Side-chain choices in a minibinder for cobalt-precorrin-2 C20-methyltransferase

Our target is cobalt-precorrin-2 C20-methyltransferase, an enzyme of vitamin B12 biosynthesis. The site combines helical surface with neighbouring loops, offering leucine, methionine and proline alongside polar and charged side chains.

Here is the target: MQSTTRTSDGSRDLDALLHEHGLRNTPQRQLIYRIVSSSPQHVSAVHIQRQLEDLMPGISLPTVYATLELFAELGIVHKMAMVDGAMLYDTGQQRPHAHMVCRECGRIFDLDIPPVNSAEINAASEHGFTVDSGDLVLHGLCGDCRARLAGTLPSPTTAD

And here is our starting binder, 71 residues long: SNVKEYFKRLRRIGIEEYGLTEEQFKELAEDLKRKMDKIYKLLGGKYDPDFDDLYDNFKAEAKRRFGVVIQ

This is the structural model for those sequences.
């Protein structure tokens, strides 16, 4: 089951989910959820805090993390652990896909390919392992940062 | 109702303990009220801040605008 945080038409709201668990839907929880659910990409707690700065300049990164971890425990968001230990979150409405992370600016780009292919699944099965899921994260340098760091160097003719 | 008491408390702290001027406090209070109104509208009228929320936002903005560090 790919998306576990909502019904087939997306009608269930955050308020109902939290109240089912005896929790209050605080303003911080509501605003954080709005950012995660409206983002076309996976987001980090740092990105969420930065987006909230204008409305809640005092919101702390620990508060954002605690809220996202609560949402993950309740199945409201899906989280993905990066190799470096960073956590990304979304509402789980997307098909599994790969990510690219720029080491310079930290931006995360979606890559519309499966994170685990049949070859990896078949190889794991040959070792008696059942694959439930996988993540693919490519670490590198985005085009903007590559051009900025290169400065005066000729850029090769590149495919994107 | 509690919001009026919160602003009185913020005023005492900001001016008496940390040296904000009346004009500086007025600017911060107006900004905080605008943000509270925006949040209220975004959340469909379900926003009821407590003092700690307002205090955290007040502290951050005092530092950003005036360099006044409030603990």
């Amino acid at each position: 089951m790919q998306s576990t945080t909502r019904t087939s038409d997306g009608s269930r709201d955050l308020d109902a989910l939290l109240h089912e668990h005896g929790l209050r839907n605080t303003p911080q929880r509501q605003l954080i959820y709005r950012i995660v659910s409206s983002s076309p990409q996976h987001v980090s707690a740092v990105h969420i805090q930065r987006q909230l700065e204008d409305l809640m300049p005092g919101i702390s990164l620990p508060t954002v993390y605690a809220t996202l971890e609560l949402f993950a425990e309740l199945g409201i968001v899906h989280k993905m652990a990066m190799v470096d230990g960073a956590m990304l979150y979304d509402t789980g409405q997307q098909r599994p896909h790969a990510h690219m992370v720029c080491r310079e600016c930290g931006r995360i780009f979606d890559l519309d390919i499966p994170p685990v292919n049949s070859a990896e699944i078949n190889a794991a099965s040959e070792h008696g392992f059942t694959v439930d899921s996988g993540d693919l994260v490519l670490h590198g340098l985005c085009g903007d940062c590559r051009a900025r760091l290169a400065g005066t160097l000729p850029s090769p003719t590149t495919a994107d | 109702s509690n919001v009026k008491e919160y602003f009185k408390r913020l005023r005492r702290i900001g001016i008496e303990e940390y040296g904000l001027t009346e004009e500086q406090f007025k600017e911060l209070a107006e900004d905080l009220k605008r943000k509270m109104d925006k949040i209220y509208k975004l959340l469909g009228g379900k926003y009821d801040p407590d003092f700690d929320d307002l205090y955290d936002n007040f502290k951050a903005e005092a530092k950003r605008r005036f360099g006044v560090v409030i603990q």

Every structure and binding effect we discuss is predicted rather than measured, and could be mistaken.

At the outset, the binder's second helix lays K35, K38, I39 and L43 across target Q30, L31, D54, L55 and M56. Loop residue Y47 rests on target P27. From the third helix, D53 hydrogen-bonds to target Q28, while N57 and A60 meet the loop around target P57. Each candidate mutates the running best binder and is compared with it.

We begin with L42F, which is predicted to reduce binding sharply. Binder L42 only grazes target L31, R34 and L55, yet with phenylalanine the complex cannot be modelled reliably. Perhaps this spot has too little room for a rigid ring. We keep leucine.

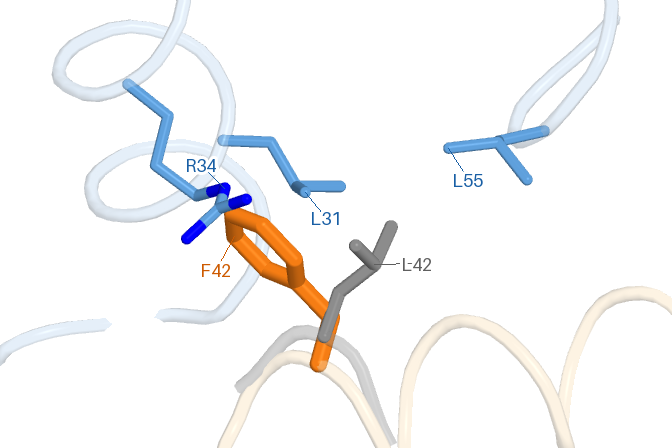
L42F overlaid on the earlier pose near target L31, R34 and L55, with the old side chain gray, the new one orange and target residues blue. Each close-up shows one of several predicted models, with close polar atoms joined by dashes; the discussion ignores those that don't recur across predictions.

With L42I+E61Y, the modelled association seems to deteriorate. Isoleucine moves the branch at position 42 closer to the backbone, and tyrosine replaces a third-helix glutamate that brushes target P57. No dependable structure emerges to tell us which mutation matters, and both are dropped.

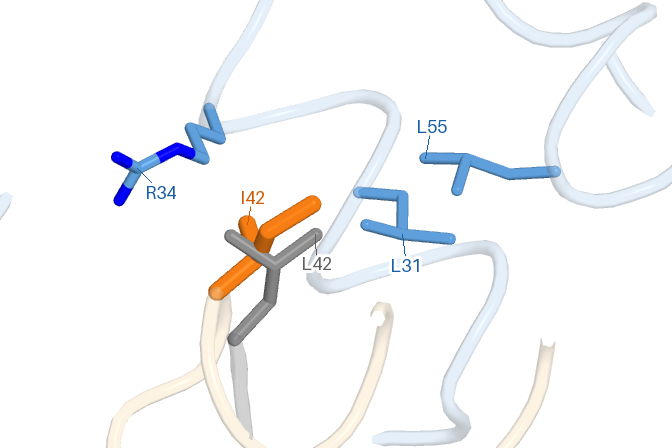
L42I beside target L31, R34 and L55.

Computationally, the binder carrying Y47F+D56T binds far less favorably than the running best. The ring that sat on target P27 loses its hydroxyl, and a third-helix aspartate skimming target G58 becomes threonine. The binder's placement is now uncertain, so contacts cannot explain the loss. We stay with the start.

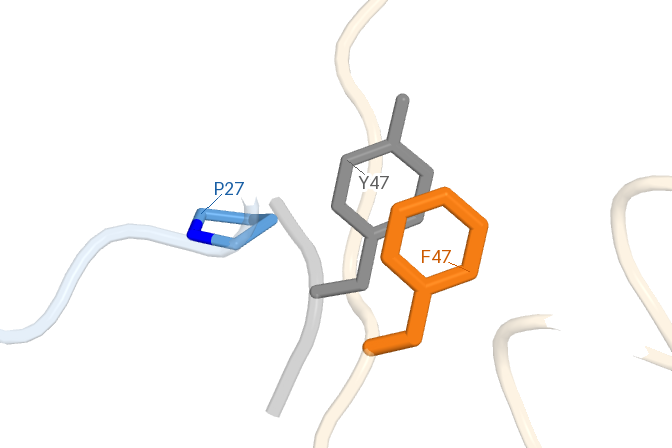
Y47F beside target P27.

For N57M, predicted binding is about steady. Like asparagine, methionine lies against target M56 and P57, but it gives up the hydrogen bond to the backbone of target G58. Meanwhile binder K35 gains contact with target P57. These changes may offset each other, and the mutation is not kept.

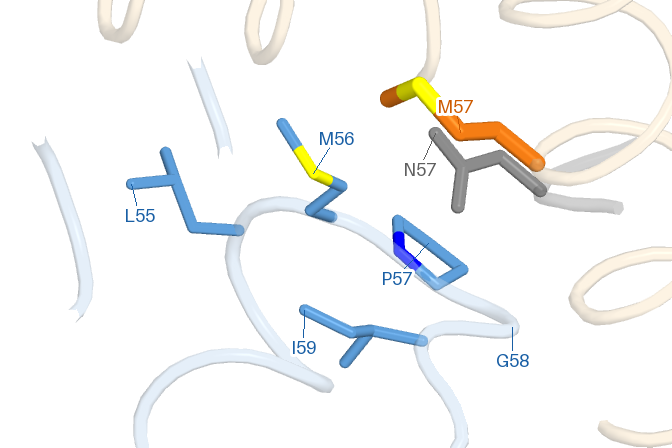
N57M along the target stretch from L55 to I59.

What K35R does to predicted binding is reduce it. The lysine rests against target D54 and L55, whereas the arginine variant has no trustworthy bound model. Both side chains are positive, which suggests that shape matters here as well as charge. Lysine stays.

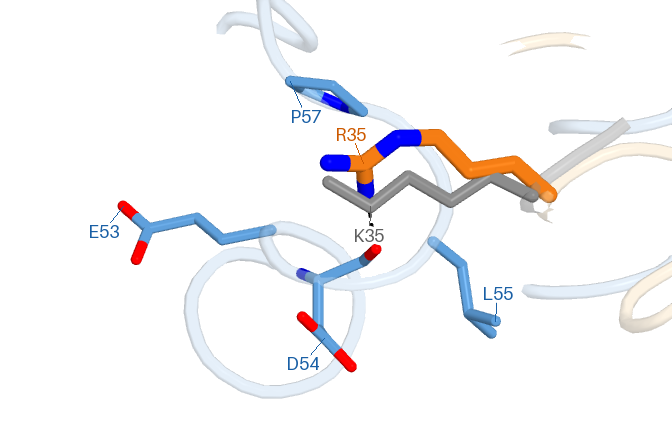
K35R near target E53, D54, L55 and P57.

With D56T+N57Q, the computed association seems to improve. Threonine settles against target G58, which aspartate hardly reached. Glutamine keeps contact with target M56 and P57, though without asparagine's hydrogen bond. Binder K35 also gains packing against target P57, and binder L42 against target L55. A snugger fit may be the reason, but we cannot credit either mutation alone. This candidate becomes the running best.

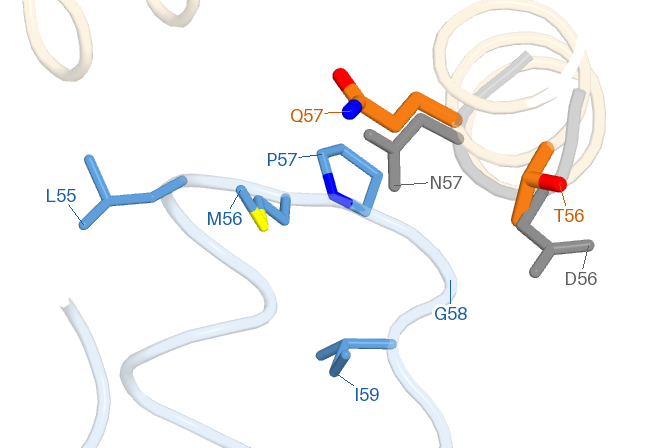
D56T+N57Q facing target M56, P57, G58 and their neighbours.

The binder carrying K35G+L43R is computed to bind much less favorably. Glycine removes the side chain lying on target D54 and P57 and may loosen the helix. Arginine puts a charge where leucine met target P27, Q30 and L31. Either could hurt, no clear binding mode remains, and we take neither.

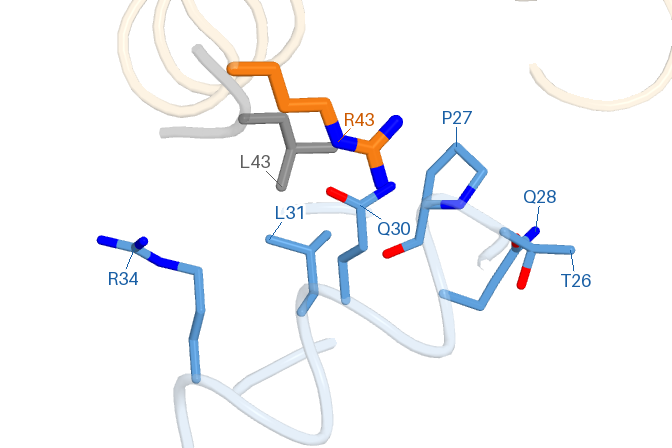
L43R overlaid on the earlier pose, near target P27, Q30, L31 and R34.

For I39Y+L42D, predicted binding is far lower. Binder I39 sits among target L31, L55 and M56, while L42 touches target L55 and hydrogen-bonds through its backbone to target R34. A bulky phenol and a carboxylate plausibly suit this greasy patch poorly, though we have no reliable structure to check. Both are discarded.

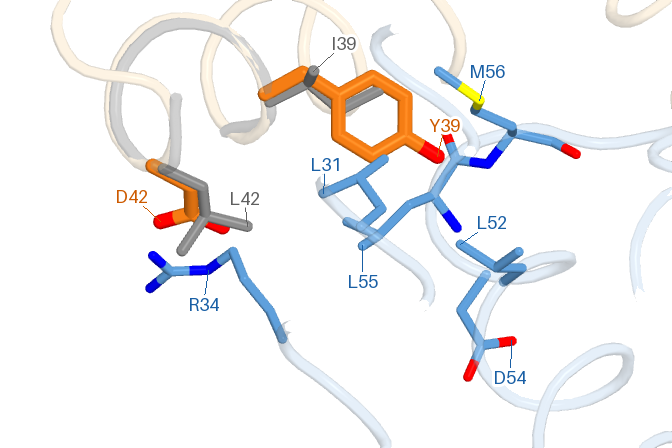
I39Y+L42D overlaid on the earlier pose, near target L31, R34, L55 and M56.

The expected effect of I39L+Q57M is to reduce binding. Leucine keeps target L55 and M56 but loses isoleucine's contact with L31. Methionine meets target M56 and P57, just as glutamine does. The missing contact may contribute, but the pairing leaves that open. The running best stands.

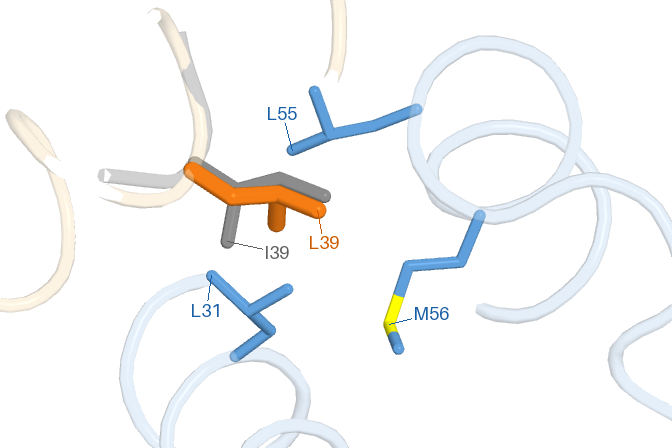
I39L beside target L31, L55 and M56.

With K35W, the modelled association seems to deteriorate severely. A flexible, positive side chain beside target D54 and P57 gives way to a large neutral ring system, and the binder can no longer be placed with confidence. Together with arginine's result, this suggests a preference for slender lysine, which we retain.

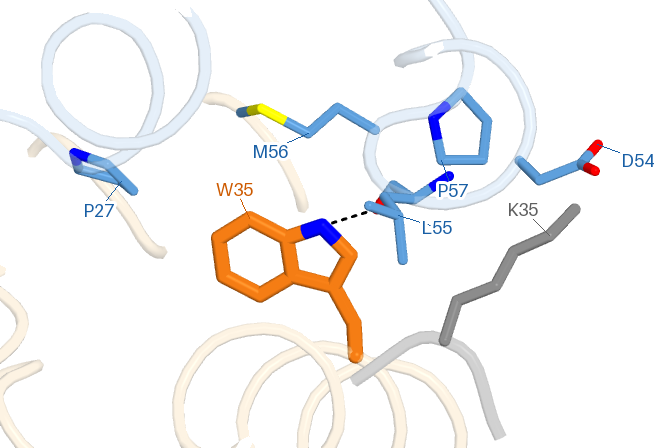
K35W near target D54, L55, M56 and P57.

Computationally, Y47Q+Q57T compares very unfavorably with the running best. There, Y47 lies on target P27 and M56, and Q57 on target M56 and P57. Both replacements are smaller and might leave this nonpolar surface poorly covered, but without a credible bound structure that is conjecture. Neither goes forward.

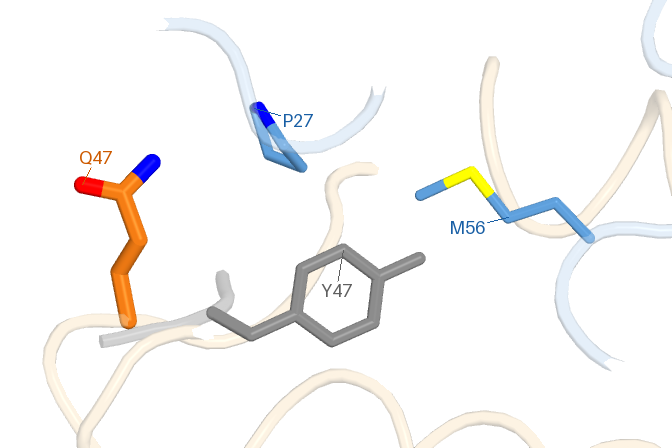
Y47Q overlaid on the earlier pose beside target P27 and M56.

For K35M+Q57V, computed binding is much lower. Methionine removes the positive charge near target D54, and valine shortens the side chain facing target M56 and P57. The model settles on no firm arrangement, and we cannot separate the two effects. We set this candidate aside.

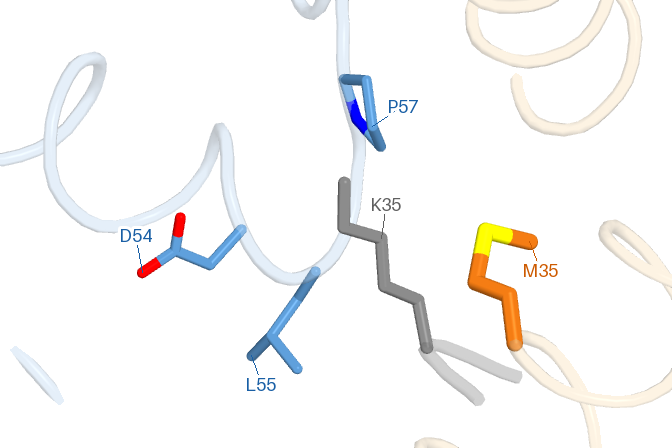
K35M near target D54, L55 and P57.

What D53E+E61L does to predicted binding is improve it. Binder D53 has no stable partner in the running best, and the longer glutamate just reaches target Q28 and M56. At position 61, leucine takes over glutamate's contact with target P57, plausibly a better match for that nonpolar ring. Binder K35 also gains a hydrogen bond to the backbone of target D54. Both mutations are carried forward, their separate contributions unknown.

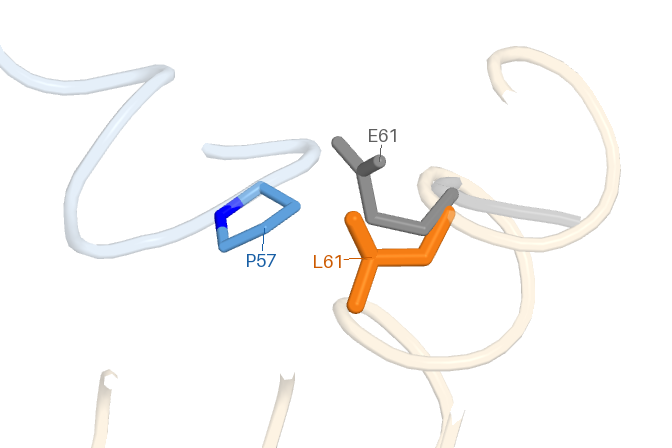
E61L beside target P57.

With I39M, the computed association seems to weaken greatly. Methionine still meets target L31, L55 and M56, although binder Y47 loses its contact with target M56. The contacts hardly explain so large a drop. Isoleucine's compact, branched shape may be what counts, and we keep it.

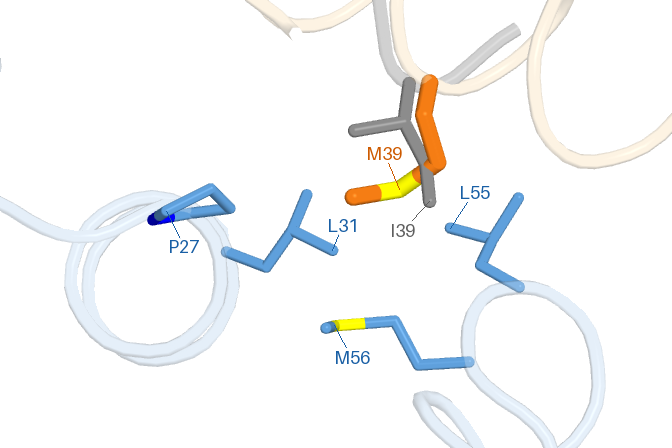
I39M among target P27, L31, L55 and M56.

In the calculation, the binder carrying Y47L binds more favorably than the running best. Leucine holds on to target P27 but releases M56. Nearby, binder D48 and P49 gain backbone hydrogen bonds with target R24, and D48 forms a salt bridge to it too. In exchange, binder K35, I39 and L42 lose packing against target D54, M56 and L55, respectively. Since phenylalanine and glutamine came only in paired mutations, we can only suggest that a compact aliphatic residue helps this loop approach the arginine. We adopt Y47L.

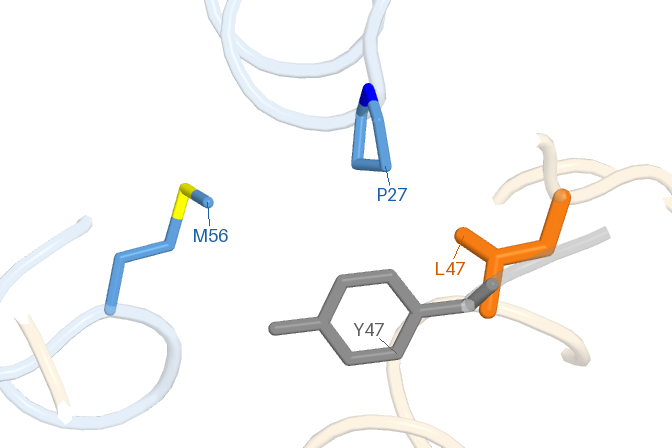
Y47L beside target P27 and M56.

For K38R+E53S, predicted binding is lower. Arginine keeps lysine's contact with target L55 and adds a salt bridge to target D54. However, binder E53 by now hydrogen-bonds to target T26 and the backbone of Q28, while serine merely brushes target Q28 and M56. Binder D50 also loses its salt bridge to target R24. The losses appear to outweigh the gain, and neither mutation stays.

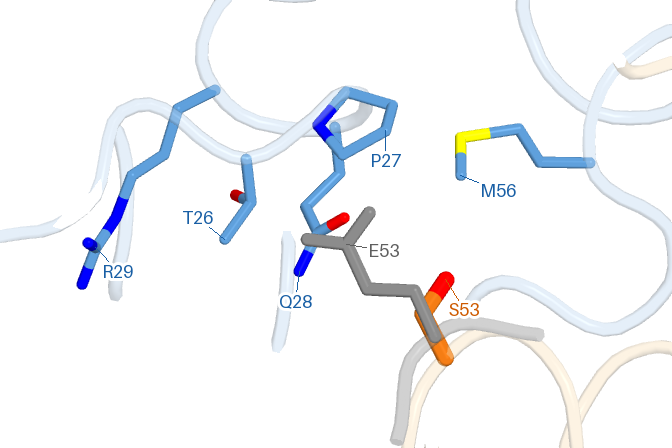
E53S near target T26, Q28 and M56.

The modelled effect of Q57M is to reduce binding. Either side chain rests on target M56 and P57. Elsewhere, binder P49 gains contact with target P27 and binder D50 loses contact with target T26, which offers no clear explanation. Methionine roughly matches asparagine in the starting design, but here it falls short of glutamine, which remains.

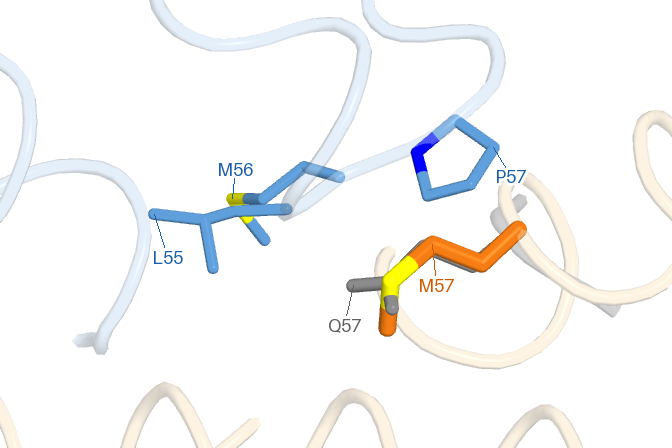
Q57M beside target L55, M56 and P57.

The best design overall therefore carries Y47L+D53E+D56T+N57Q+E61L. It is predicted to bind far better than the start, with a confidently modelled interface.

Here is its sequence: SNVKEYFKRLRRIGIEEYGLTEEQFKELAEDLKRKMDKIYKLLGGKLDPDFDELYTQFKALAKRRFGVVIQ

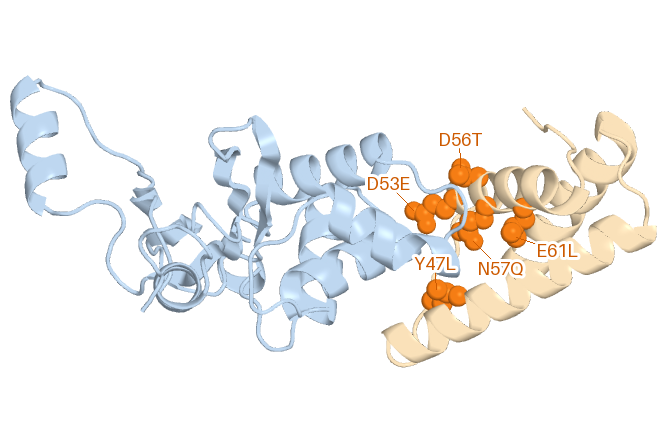
The final complex, with the target pale blue, the binder pale orange and side chains that differ from the start as orange spheres.

So what does this target want? On the binder's second helix, the predictions favor an aliphatic face of I39, L42 and L43 against target L31, L55, Q30 and R34. Beside it, K35 makes a salt bridge with target D54, and K38 leans on target L55. In the binder's loop, they favor leucine at 47 over target P27, with acidic D48 and D50 engaging target R24.

On the third helix, they favor a glutamate at 53, long enough to reach target T26 and Q28, and the combination of T56, Q57, A60 and L61 around the target's P57 loop. Binder R64 adds a salt bridge to the target's own E53.

The predictions argue against arginine or tryptophan at binder position 35, methionine at 39, phenylalanine at 42, and methionine in place of Q57. Charges at 42 or 43 and serine at 53 also look unpromising, though we see them only in pairs. Above all, they favor particular shapes along the second helix, where even a chemically similar side chain can be costly.